The target is a Complex 1 LYR protein domain-containing protein from Saccharomycetales, or possibly one domain of it: MSTVVEHSAKDVLALYRSFLRNASKFGNYNFRSYFLRKTRDTFRENKNITDKEQIDKFFKQSQLDLAILKRQATISQMYHFDKTVVEKL

The starting design is a 69-residue minibinder: SIEEAMEFILEMLDFFEKFSSPEIAEKGRRAIRKAAREAESEEEFLLMAVDIFEELIEILEELEEAENQ

Structure prediction before any mutation:
């Protein structure tokens, strides 16, 4: 059983800031749109939660999603570098 | 699209409101809507949103300091 963490308003905004910063790094519109839409659907499913355990679970899942986003943004930048060499003329 | 990104961020602020106040959340919403009208690309909008969230964090830090004094 995981330890439940109480989250502050600053923790929420810091998470959001990281999501948006990493989303901005995607050169591929389809991947960026997919991540934004997937995350929005997750937020909508959880918009009415008030229980500390459910909020902590949502935050921990969001941290995992952020880690995936960061990895995919890095890979996208490596792929974009190859496309940039070809597309620069 | 910028509109899709804006809707997402407005929903983030709705969730954020659970941890803060309606006033701070609404300040964020107004700034996000303005940024969406001014941005020339989705990338630019997302970066403007990052700056807006940094500003909200600074407001929260100032409120914390006032409470500790």
């Amino acid at each position: 059983m995981s330890t439940v963490v109480e989250h502050s308003a600053k923790d929420v905004l810091a998470l959001y800031r990281s999501f948006l910063r990493n989303a901005s790094k995607f050169g591929n519109y389809n991947f960026r749109s997919y991540f934004l839409r997937k995350t929005r659907d997750t937020f909508r499913e959880n918009k009415n939660i008030t229980d500390k355990e459910q909020i902590d679970k949502f935050f921990k899942q969001s941290q995992l999603d952020l880690a995936i986003l960061k990895r995919q943004a890095t890979i996208s930048q490596m792929y974009h570098f190859d496309k940039t060499v070809v597309e620069k003329l | 699209s910028i509109e899709e990104a804006m809707e997402f961020i407005l929903e983030m602020l709705d969730f954020f409101e659970k941890f803060s106040s309606p006033e701070i959340a609404e300040k964020g919403r107004r700034a996000i809507r303005k940024a969406a009208r001014e941005a020339e690309s989705e990338e630019e909008f997302l970066l403007m949103a990052v700056d807006i969230f940094e500003e909200l964090i600074e407001i929260l830090e100032e409120l914390e300091e006032a409470e500790n004094q």

The site on the target is mostly helical. It combines nonpolar and aromatic side chains (V12, L13, Y16, L20, L36, F43) with basic ones (K10, R17, R21, R32, R37, R40, R44), and the binder meets it with helices 1 and 3. Nothing here is measured: every structure and outcome is a computed prediction. Each step modifies the running best and is compared with it.

## Step 1: positions 15 and 16

F15→Y + F16→I — predicted effect: neutral for binding. In helix 1, the tyrosine keeps target F43 and trades F58 for V12, Y16 and K47. The smaller isoleucine holds target V12 and L13 but loses A9. Gains and losses may cancel, and the starting design remains the running best.

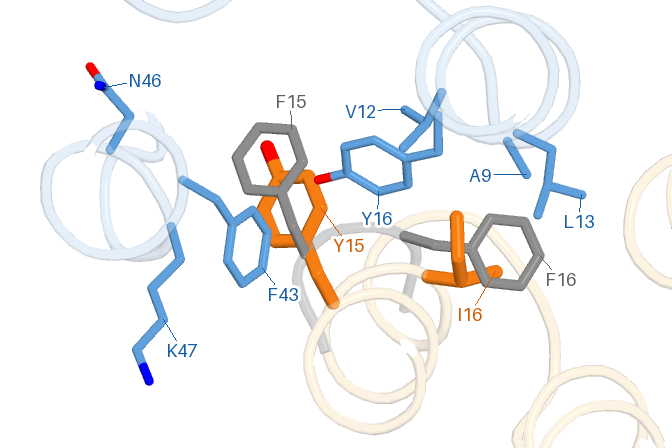
F15→Y + F16→I near target V12, L13, Y16 and F43, with old side chains gray, new ones orange and target residues blue. The close-ups each come from a single predicted structure, whose polar contacts are dashed; the discussion ignores those that don't recur across predictions.

## Step 2: position 5

Binding after A5→S is predicted to be stronger. This helix 1 residue only grazes target L36, with or without the hydroxyl. Elsewhere, binder E11 exchanges packing against target R40 and R44 for a salt bridge to R40. The local contacts do not explain the gain. A5→S is carried forward.

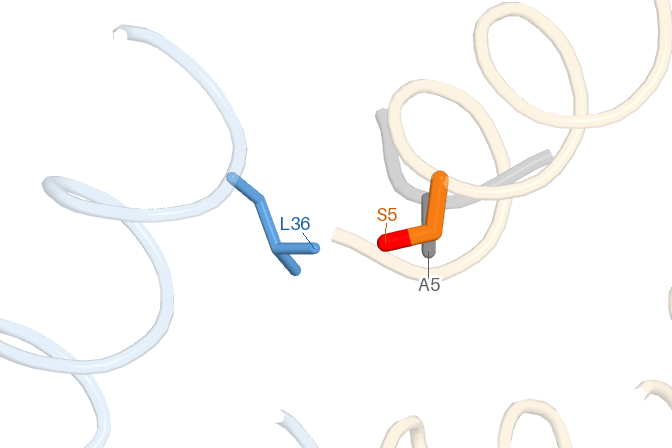
A5→S beside target L36.

## Step 3: positions 18 and 54

The predicted effect of K18→M + E54→Y on binding is strongly detrimental. Methionine rests against target T50 but cannot replace the lysine's hydrogen bonds to the backbone of target K47 and I49. In helix 3, tyrosine stays against target R17 but lacks the charge to pair with R21. Either polar loss could contribute, and the pair is dropped.

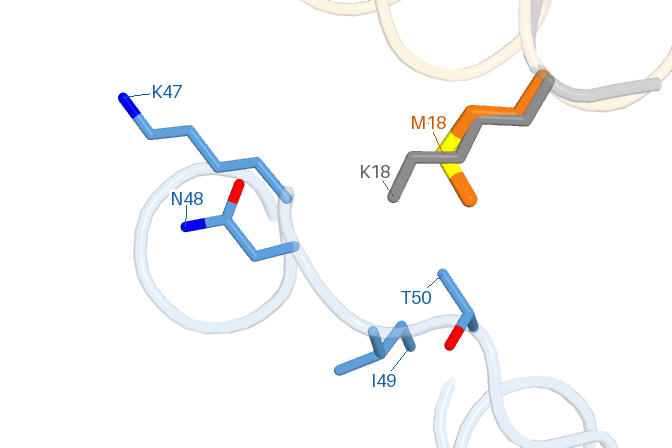
K18→M beside target K47, N48, I49 and T50.

## Step 4: position 18

K18→I — predicted effect: unfavorable for binding. The hydrogen bonds to the backbone of target K47 and I49 disappear, and isoleucine finds no lasting partner. This stretch of backbone probably suits a long hydrogen-bond donor better than a branched hydrocarbon. The binder keeps K18.

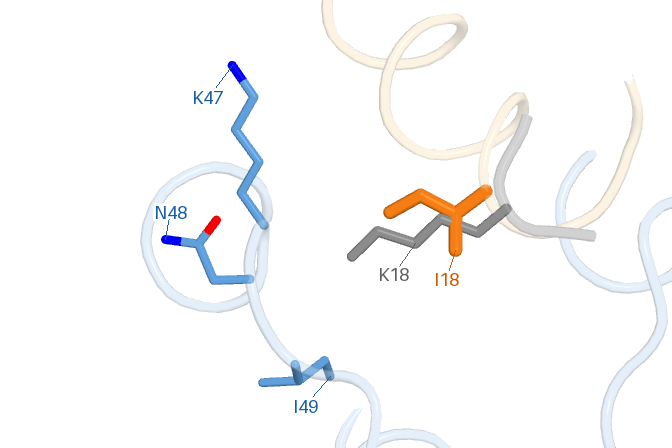
K18→I beside target K47, N48 and I49.

## Step 5: position 50

Binding after V50→Y is predicted to be weaker. The valine in helix 3 sits against target R17, L20 and R21. Tyrosine loses L20, and binder E54 loses its salt bridge to target R21. The ring may be too bulky for this spot, and valine stays.

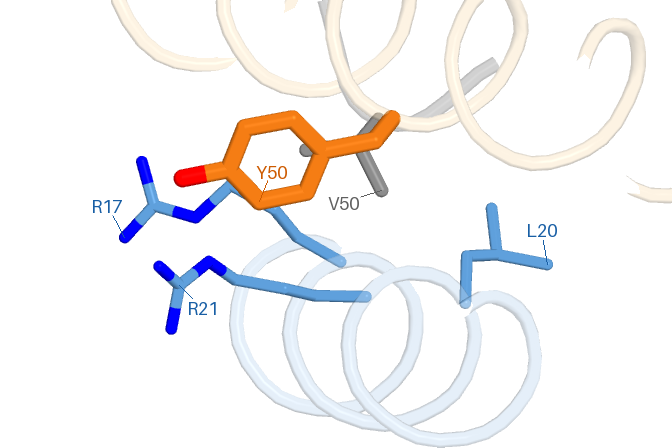
V50→Y among target R17, L20 and R21.

## Step 6: position 47

The predicted effect of L47→M on binding is neutral. Both side chains reach from helix 3 to target S24, as fits their similar size and nonpolar character. The running best is unchanged.

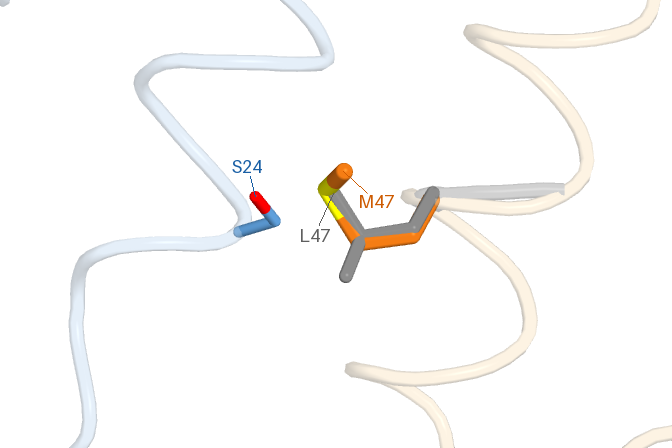
L47→M beside target S24.

## Step 7: positions 11 and 64

E11→D + E64→V — predicted effect: unfavorable for binding. Aspartate keeps the charge but loses the salt bridges to target R40 and R44, perhaps because it is shorter. Valine gives up target K10, which pairs with binder E61 instead. The cost cannot be assigned to either substitution, and neither is kept.

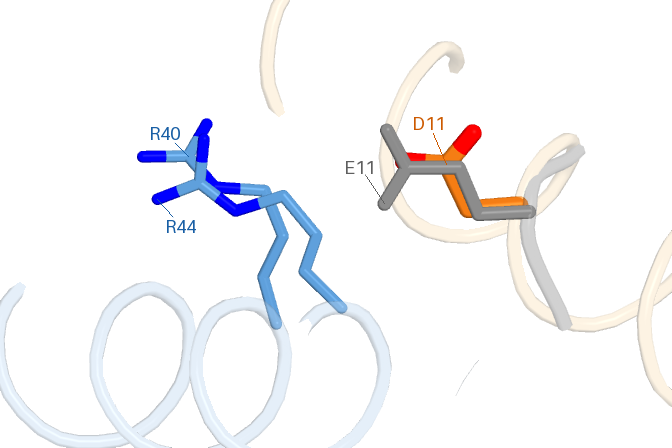
E11→D beside target R40 and R44.

## Step 8: position 15

Binding after F15→D is predicted to be much weaker. The phenylalanine lies against target F58, whereas the variant cannot be placed reliably on the target, so its contacts are unknown. A short, negative side chain is plausibly costly in these partly nonpolar surroundings. The binder keeps F15.

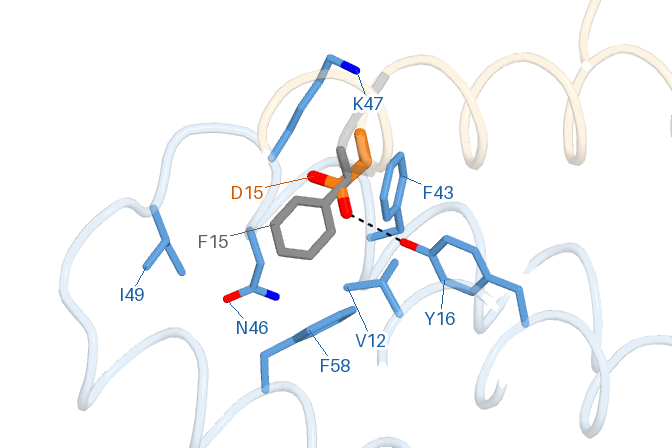
F15→D with target V12, Y16, F43 and F58.

## Step 9: positions 8 and 15

The predicted effect of F8→K + F15→Y on binding is detrimental. Binder F8 nestles against target T39, R40 and F43, while lysine lies along L36, R37 and R40, bringing positive charge near arginines. The tyrosine trades target F58 for V12, F43, N46 and K47. Since step 1 tolerates tyrosine, lysine is the likelier cause, though it is not tested alone. Both are dropped.

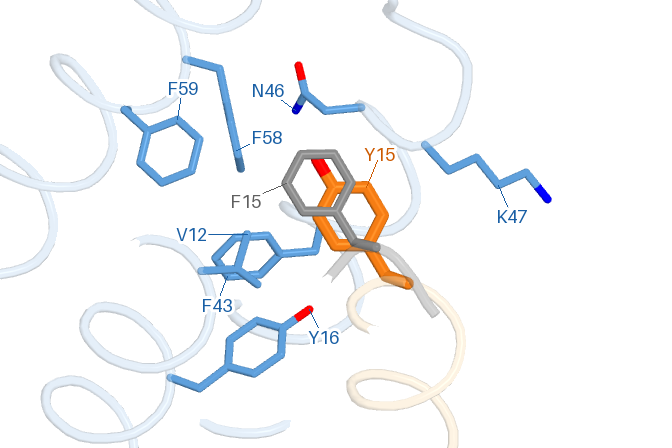
F15→Y with target V12, F43, N46, K47 and F58.

## Step 10: positions 53 and 57

F53→I + I57→K — predicted effect: unfavorable for binding. The ring in helix 3 spans target L13, Y16, R17 and L20, but isoleucine reaches only L13 and R17. The lysine loses target K10, possibly through charge repulsion, and only brushes L13. Reduced nonpolar coverage may explain the result, and the pair is set aside.

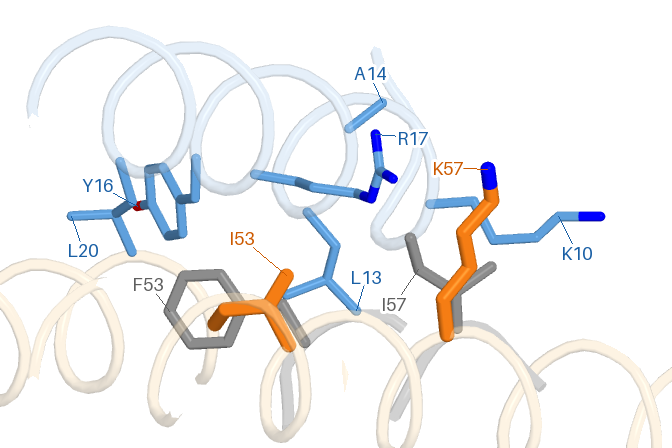
F53→I + I57→K with target K10, L13, Y16, R17 and L20.

## Step 11: position 54

Binding after E54→D is predicted to be about the same. Aspartate keeps the salt bridge to target R21 and turns packing against R17 into a charge pair. Either acid seems long enough here. The running best retains E54.

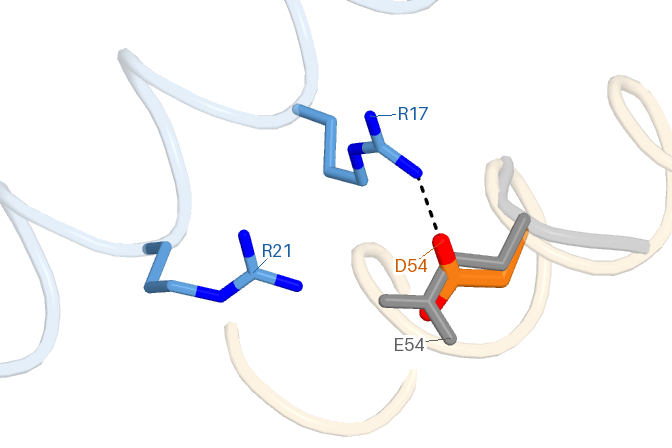
E54→D beside target R17 and R21.

## Step 12: positions 57 and 60

The predicted effect of I57→H + L60→V on binding is neutral. Histidine keeps target K10 but loses L13, while valine still covers target A9 and K10. Binder E54 also loses its salt bridge to target R21, so that pairing may be dispensable. Neither substitution is adopted.

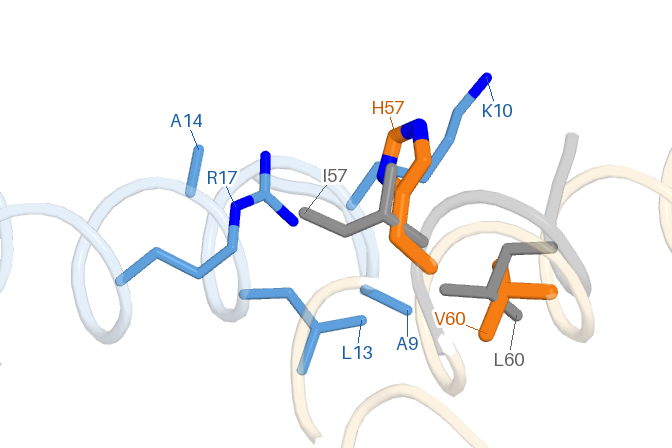
I57→H + L60→V near target A9, K10 and L13.

## Step 13: positions 1 and 7

S1→T + E7→K — predicted effect: unfavorable for binding. At the binder's N-terminus, threonine loses a marginal contact with target Y29. In helix 1, the charge reversal removes a salt bridge to target R40. Repulsion from this basic patch is a plausible cause, though the substitutions are not separated. Both are dropped.

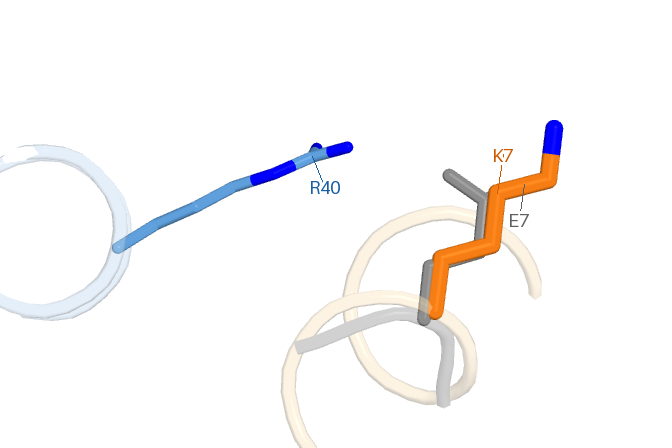
E7→K beside target R40.

## Step 14: positions 15 and 43

Binding after F15→R + E43→Q is predicted to be about the same. Arginine leaves target F58, lies along K47 and hydrogen-bonds to the backbone of F43. In helix 3, glutamate only rests against target S24, whereas glutamine hydrogen-bonds to the backbone of S24 and F26 and contacts R32. Binder E7 and E11 lose their salt bridges to target R40, perhaps offsetting these additions. The running best stands.

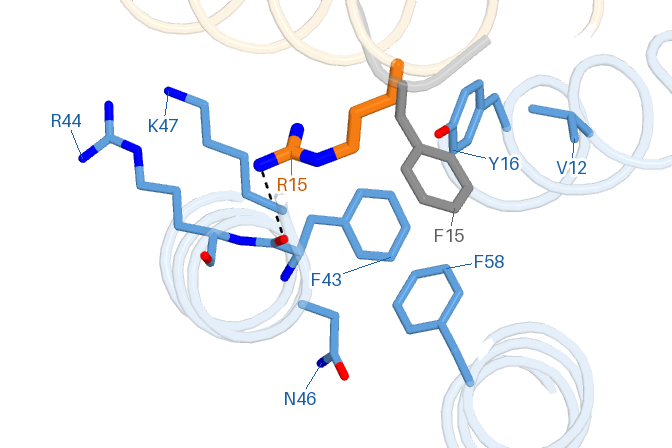
F15→R with target F43, K47 and F58.

## Step 15: positions 16 and 18

The predicted effect of F16→Y + K18→I on binding is detrimental. Tyrosine preserves the contacts with target A9, V12 and L13, but isoleucine again forfeits the hydrogen bonds to target K47 and I49. Given step 4, K18→I could account for the decline. The pair is discarded.

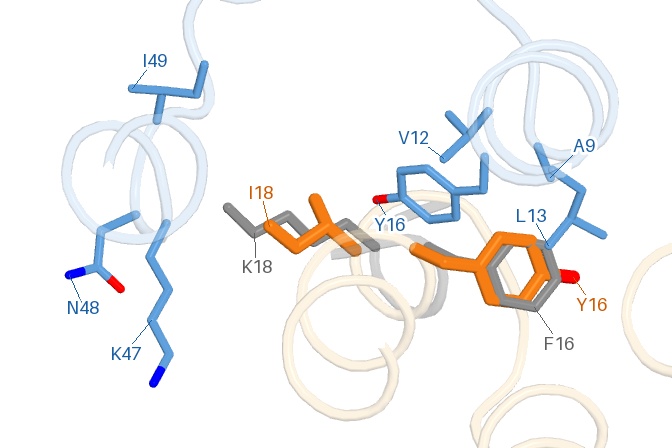
F16→Y + K18→I with target A9, V12, L13, K47 and I49.

## Step 16: positions 12 and 43

M12→I + E43→Q — predicted effect: favorable for binding. Isoleucine stays against target Y16 but loses a backbone hydrogen bond to it and the contact with L20. Nearby, binder F8 gains target Y16 and binder F15 gains target V12, suggesting that helix 1 settles differently. Glutamine, whose amide can donate hydrogen bonds, again engages the backbone of target S24 and F26. Neither substitution is tested alone, and both are carried forward.

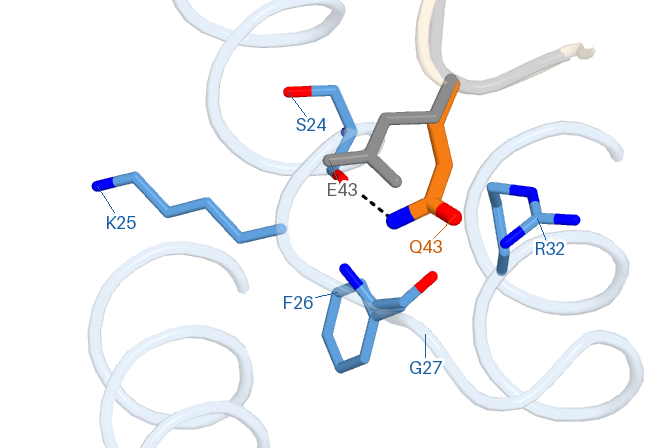
E43→Q near target S24, F26 and R32.

## Step 17: positions 16 and 42

Binding after F16→I + E42→H is predicted to be stronger. Isoleucine keeps target L13 and trades A9 for V12. In helix 3, histidine replaces a salt bridge to target R32 with a hydrogen bond and lies against Y29 and R32, which may suit a polar ring. Binder E4 gains a salt bridge to target R37, while binder K18 loses its hydrogen bond to target K47. F16→I also appears in the neutral step 1, but in another context, so the credit stays with the pair. Both are kept.

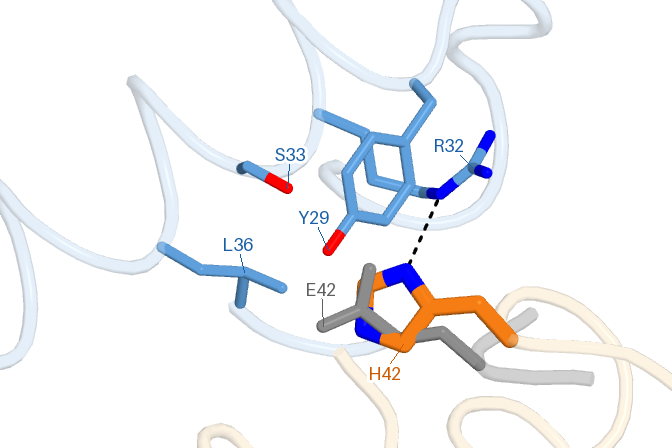
E42→H near target Y29, R32, S33 and L36.

## The resulting design

The overall best carries A5→S + M12→I + F16→I + E42→H + E43→Q: SIEESMEFILEILDFIEKFSSPEIAEKGRRAIRKAAREAESHQEFLLMAVDIFEELIEILEELEEAENQ

It is predicted to bind far better than the starting design, and its interface is modelled with confidence.

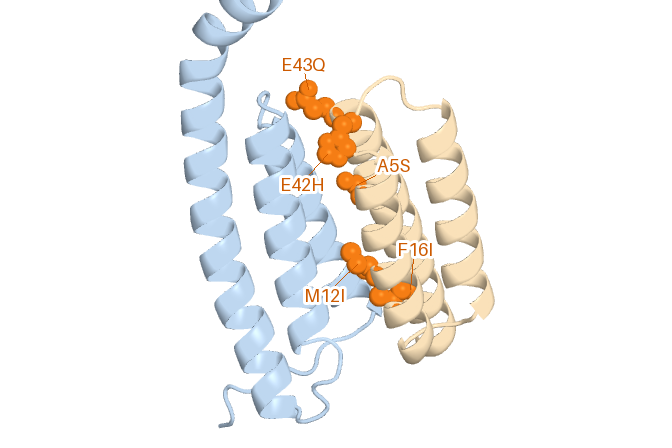
The final complex, with the target pale blue, the binder pale orange and side chains that differ from the start as orange spheres.

## What this target wants

The predictions favor a nonpolar core formed by both helices. On binder helix 1, this means an aromatic F8 against target Y16 and F43, supported by I12, F15 and I16. On helix 3, it means a compact V50 and an aromatic F53 over target L20, with I57 and L60 extending toward target K10. Serine is preferred to alanine at binder position 5, for unclear reasons.

Around the core, the predictions favor acids facing basic residues: binder E4 at target R37 and R40, E11 at R44, either acid at position 54 near R17, and E64 at K10. The hydrogen-bonding binder residues H42 and Q43 appear to suit the target's S24 to R32 region, though each improves the design only as part of a pair. Lysine is preferred to isoleucine at binder position 18, even though its backbone contacts do not persist in the final model.

The predictions argue most directly against aspartate at binder position 15, where tyrosine and arginine can be tolerated in pairs, and against tyrosine at 50. Paired substitutions also caution against lysine at 7, 8 or 57, a shorter acid at 11, and removing the ring at 53.